# Refining a nanobody against an SCP2 domain-containing protein

The target is an SCP2 domain-containing protein from Thermoplasmatales: MASSDILKEMIGQFSGNELVKKEIAGFDKTFQFSTTEGKDYFVTVTSGDVKFAEGKAPSASVTITGKDEVLSDLYLGKADPVMSYMSGKIKVSGDIMSATKIMGLLKKLKK

The starting nanobody, numbered sequentially along its chain: EVQLVESGGGLVQPGGSLRLSCAASGFTFSSGHIIGWVRRAPGKGEELVAYIILDFDVTWYADSVKGRFTISADISKNTAYLQMNSLRVEDTAVYYCARSAGLGFSRSSSSYWGQGTLVTVSS

All structures and outcomes here are computed predictions, with nothing measured in a laboratory.

1. S31G, in the nanobody's CDR1, ranks about the same as the starting design, which remains the running best. S31 only grazes target M97 and K101, and glycine makes no lasting contact. Elsewhere, binder F56 gains packing against target K108 and binder G102 a backbone hydrogen bond to target T100, while binder V58 leaves target G104. The serine side chain seems to contribute little.

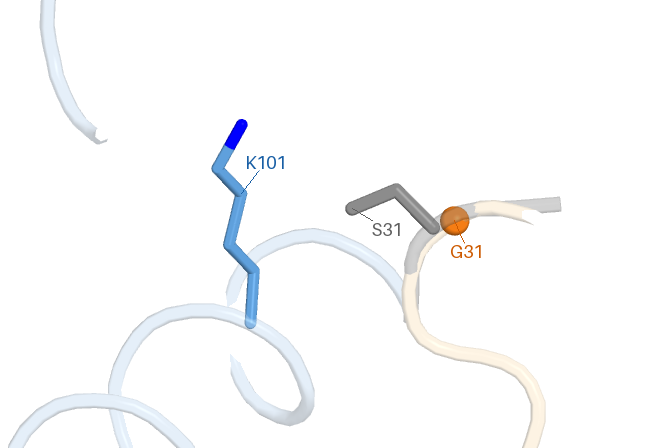
S31G is shown near target K101, with the old side chain in gray, the new one in orange and target residues in blue. Here and below, any dashes link polar atoms that lie close in one sampled model; the discussion ignores those that don't recur across predictions.

2. S31R also leaves the ranking essentially unchanged and is not kept. The arginine forms a salt bridge with target E23, and binder F56 again picks up target K108. However, the new positive charge lies close to target K101, so repulsion may cancel the attraction.

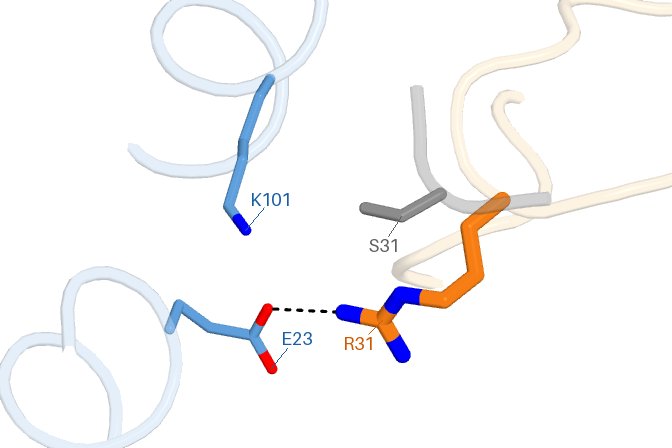
S31R is shown with target E23 and K101.

3. F56E, in CDR2, ranks worse, so phenylalanine stays. Its ring rests against target E23, K101, G104 and L105, whereas the glutamate variant cannot be placed reliably on the target. This largely helical patch probably suits a broad hydrophobic group, which can cover the leucine and the carbon stems of the charged residues.

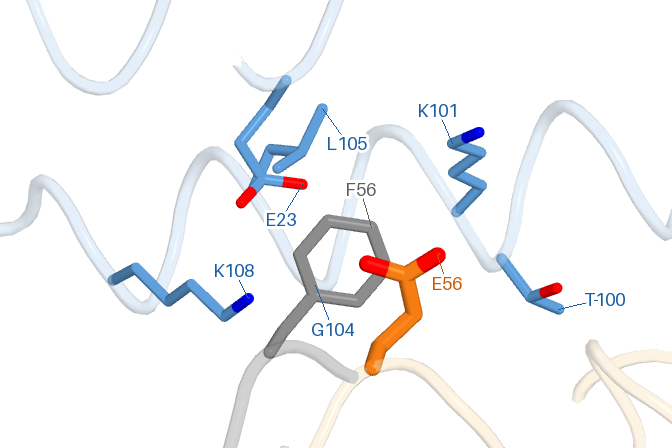
F56E is shown with target E23, K101, G104, L105 and their neighbors.

4. V58L, also in CDR2, is expected to give a weaker binder and is dropped. Valine lies against target G104 and K107, but with leucine the model settles on no dependable binding arrangement. Both side chains are hydrophobic, which suggests a problem of size or shape.

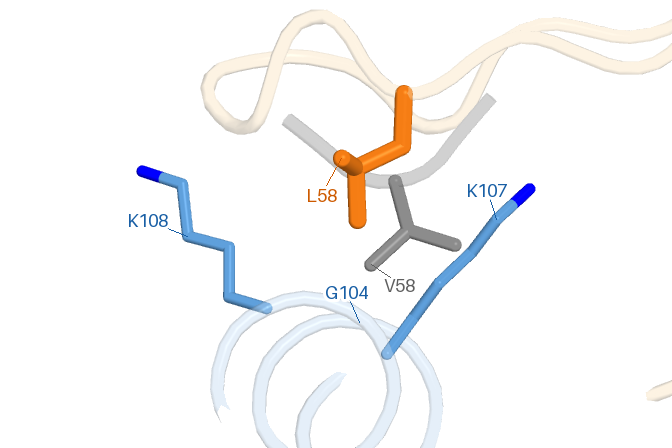
V58L is shown beside target G104, K107 and K108.

5. With S106R, in CDR3, the design ranks better and becomes the running best. Serine has no consistent contact with the target, while arginine donates a hydrogen bond to the backbone of target M86. The longer side chain probably helps by reaching a carbonyl oxygen beyond serine's range.

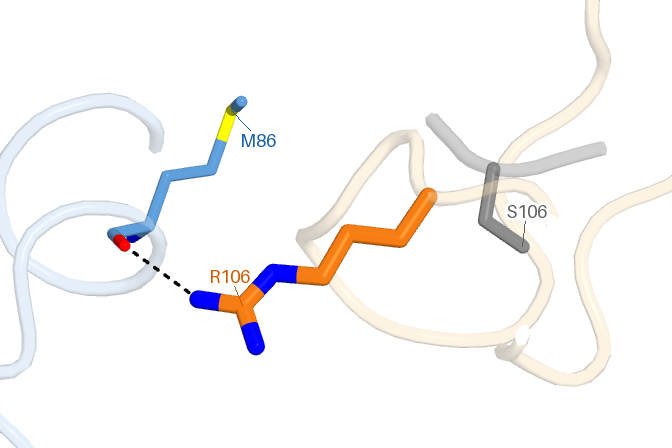
S106R is shown with target M86.

6. G104L, in the binder's CDR3, ranks far worse and is discarded. The glycine lightly brushes target Y85 and M86, and the leucine variant has no trustworthy placement. There may be no room for a side chain here, or the loop may need a backbone shape that only glycine adopts easily.

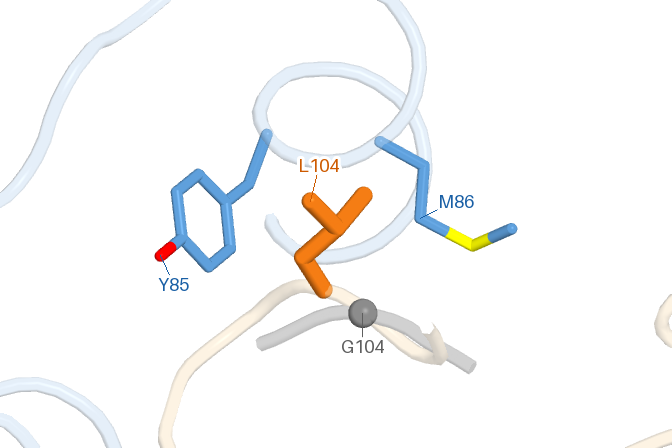
Binder G104L is shown near target Y85 and M86.

7. V58E ranks roughly level with the running best, and valine is retained. In this design valine contacts target G104, K107 and K108. Glutamate lies along target K107, K108 and K111 and forms a salt bridge with the last, but binder Y51 loses a hydrogen bond to target K107. An acid suits this cluster of lysines, though the gain and the losses may offset each other.

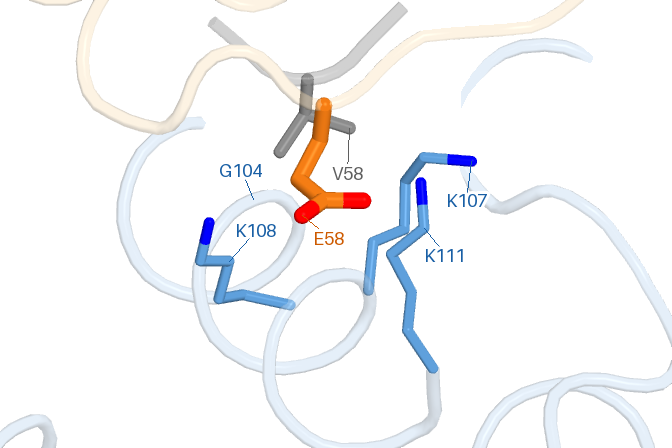
V58E is shown with target G104, K107, K108 and K111.

8. The CDR3 replacement G102H ranks worse, so the running best is unchanged. Glycine makes only glancing contact with target I96, and with histidine the predicted complex becomes uncertain. The loop, as it sits in this design, may have trouble accommodating a ring.

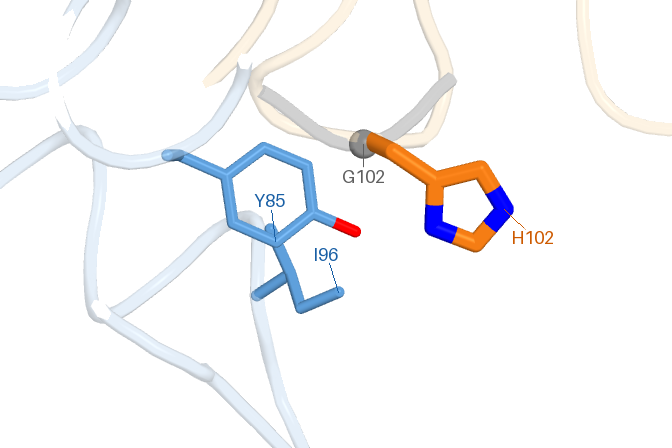
G102H is shown near target Y85 and I96.

9. G102F is expected to make a far weaker binder and is also set aside. Where glycine skims target I96, phenylalanine leaves no reliable complex to inspect. Its larger, nonpolar ring could worsen crowding in the present design, but there are no dependable contacts to confirm this.

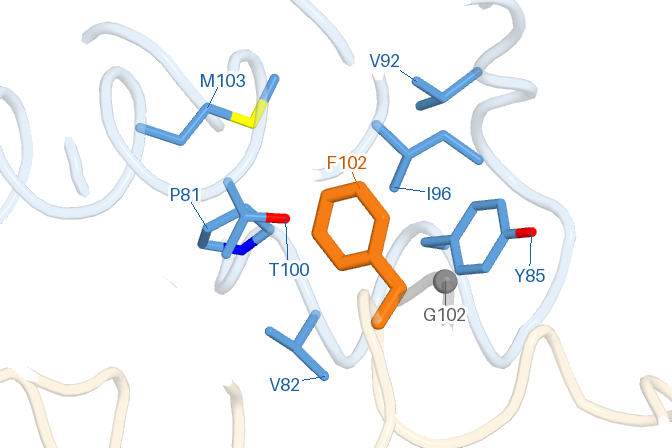
G102F is shown among target residues including Y85, V92, I96 and T100.

10. I53M, in CDR2, ranks better and is carried forward. Isoleucine hardly reaches target T100 and G104, whereas methionine settles against target G104. A glycine leaves an exposed spot on a helix, which a flexible, unbranched side chain plausibly covers well. CDR3 contacts shift too: binder F105 gains target V82, while binder L103 gives up target V92.

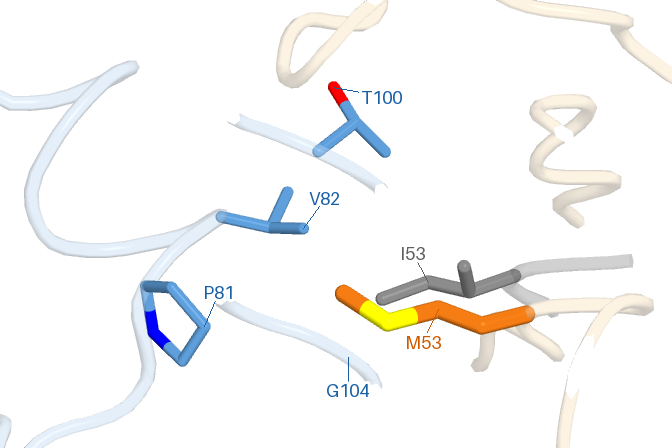
I53M is shown with target P81, V82, T100 and G104.

11. D55E, nearby in CDR2, is expected to give a stronger binder and joins the running best. Aspartate only just meets target K101, while glutamate, longer by one carbon, forms a salt bridge with it. The new carboxylate also approaches the like charge of target E23, but the attraction apparently outweighs that cost.

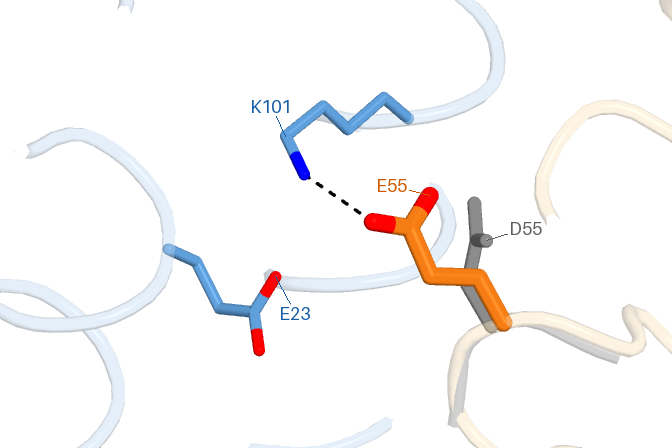
D55E is shown with target E23 and K101.

12. V58I ranks worse, and valine again stays. Isoleucine keeps valine's contacts with target K107 and K108 and adds target G104, while binder F56 gains a backbone hydrogen bond to target K108. However, binder R106 loses its hydrogen bond to the backbone of target M86. Extra hydrophobic bulk here may shift the nanobody at the expense of another contact, an idea that also fits the leucine result.

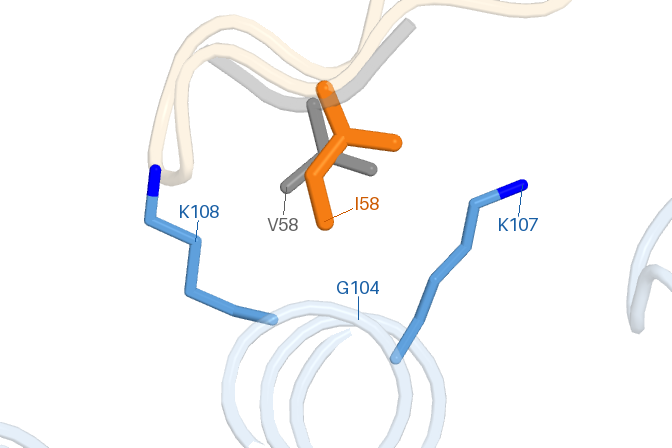
V58I is shown beside target G104, K107 and K108.

13. With Y51K, in CDR2, the design ranks far worse, and the replacement is rejected. Tyrosine hydrogen-bonds to target D80 and presses against target D80 and V82. Lysine could in principle pair with the aspartate, yet the variant finds no convincing position on the target. An opposite charge seems a poor substitute for the ring and its hydroxyl.

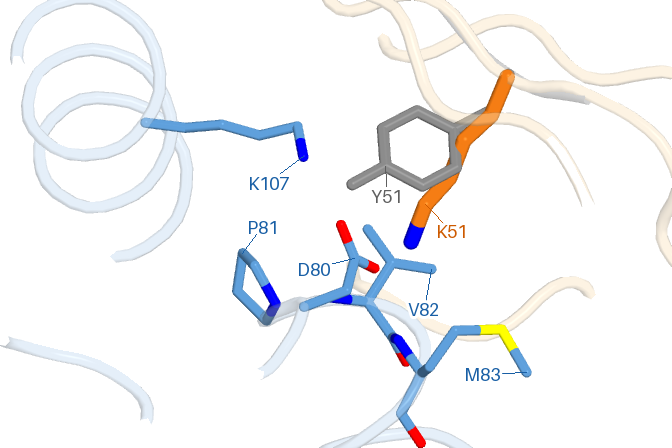
Y51K is laid onto the earlier design's pose, near target D80, P81, V82, M83 and K107.

14. R106W is expected to weaken binding, so arginine remains. At this step arginine hydrogen-bonds to the backbone of target Y85 and M86, while tryptophan simply leans on M86. Binder A101 gains target M97 and binder L103 gains target P81 and V82, but binder M53 loses target G104 and binder F105 loses target M86. With both serine and tryptophan ranking below arginine, hydrogen bonding to this stretch of backbone looks valuable.

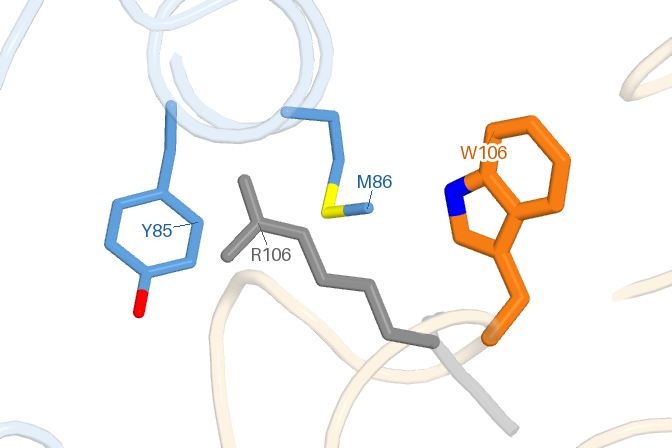
R106W is shown with target Y85 and M86.

15. G102H, tried again on the current running best, now ranks better and is kept. Glycine has only faint contacts with target I96, M97 and T100, whereas histidine packs against I96. Binder L103 also gains contact with target P81 and a backbone hydrogen bond to target T100. The only sequence differences from step 8 are I53M and D55E, so one or both may seat the nanobody in a way that admits the ring. A replacement's value can depend on the design that receives it.

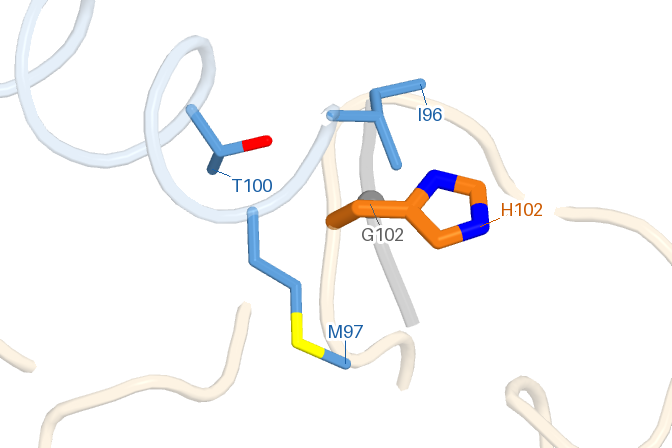
G102H is shown with target I96, M97 and T100.

16. A101L and S108G, made together in CDR3, rank better, and both are carried forward. Leucine, like alanine, merely grazes target M97, and neither serine nor glycine at binder position 108 holds a contact. Elsewhere, binder L103 adds packing against target V82, and binder R106 against target M86. The replaced residues' own contacts do not explain the gain, which may reflect a change in loop shape, and neither replacement can be credited alone.

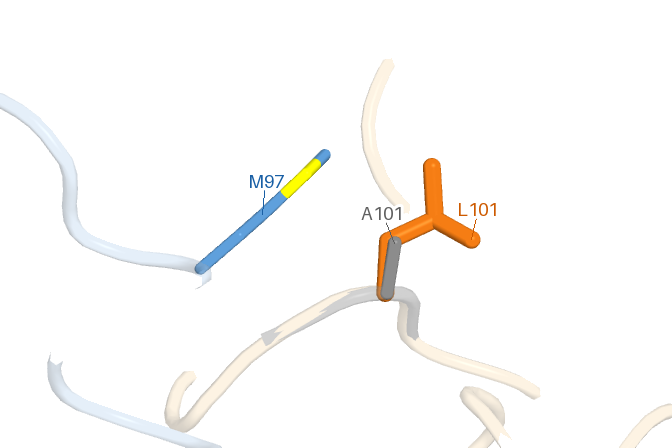
A101L is shown near target M97.

17. Y51R ranks far worse, leaving tyrosine in place. Tyrosine still hydrogen-bonds to target D80 and sits against target D80 and V82, while the arginine variant yields no credible complex. Two flexible, positively charged side chains have now fared alike, suggesting that this site depends on tyrosine's particular shape and hydrogen bond.

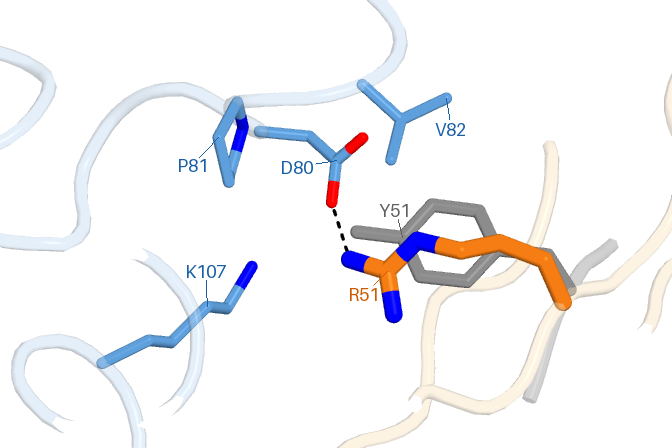
Y51R is shown with target D80, P81, V82 and K107.

18. L103I, in CDR3, makes no clear difference to the ranking, so leucine is retained. Both isomers contact target V82, Y85, T100 and M103 and make the backbone hydrogen bond to target T100. Isoleucine trades target P81 for target I96. This mostly hydrophobic patch appears to accept either branching pattern.

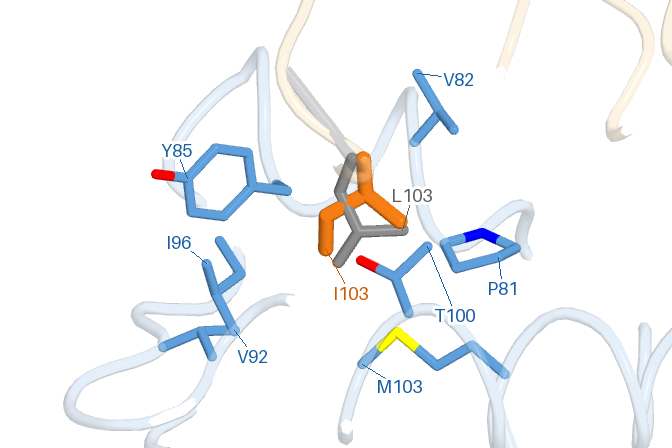
L103I is shown among target P81, V82, Y85, V92, I96, T100 and M103.

The best design overall carries I53M, D55E, A101L, G102H, S106R and S108G. It ranks far better than the start, and its interface is predicted with confidence.

Its sequence is: EVQLVESGGGLVQPGGSLRLSCAASGFTFSSGHIIGWVRRAPGKGEELVAYIMLEFDVTWYADSVKGRFTISADISKNTAYLQMNSLRVEDTAVYYCARSLHLGFRRGSSSYWGQGTLVTVSS

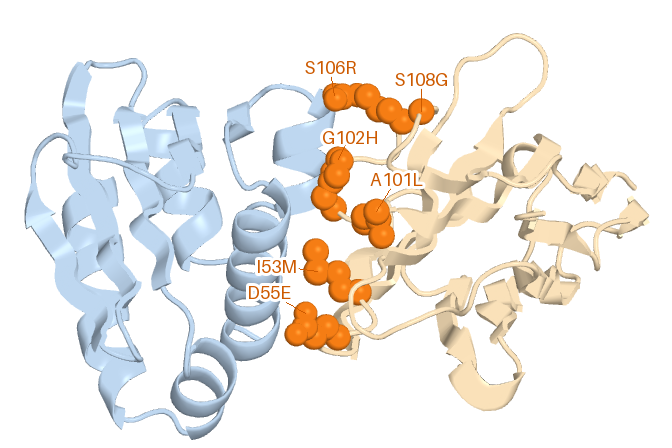
The whole final complex is shown with the target in pale blue, the binder in pale orange and the side chains that differ from the start as orange spheres.

Against this target, the predictions favor an interface carried by CDR2 and CDR3, lying mostly on helices. In CDR2, they favor tyrosine at binder position 51 for target D80 and V82, flexible methionine at 53 over target G104, and glutamate at 55, long enough to reach target K101. They also favor phenylalanine at 56, spread across the helix around target L105, and compact valine at 58 beside target K107 and K108, where glutamate is tolerated. Binder W60 rests on target D80 and M83, though no step tests it.

In CDR3, the predictions favor leucine or isoleucine at binder position 103 for the patch around target V82, Y85 and M103, glycine at 104, and arginine at 106 to reach the backbone of target M86. Binder F105, also untested, adds contact with target V82. Histidine at 102, against target I96, is favored once binder M53 and E55 are present, and binder L101 and G108 are supported only as a pair.

The predictions disfavor lysine or arginine at binder position 51, glutamate at 56, larger hydrophobic side chains at 58, leucine at 104 and tryptophan at 106, as well as phenylalanine at 102 in the one design where it is tried. A new salt bridge does not ensure a better rank, as binder positions 31 and 58 show, so each added contact is best weighed against nearby charges and contacts lost elsewhere.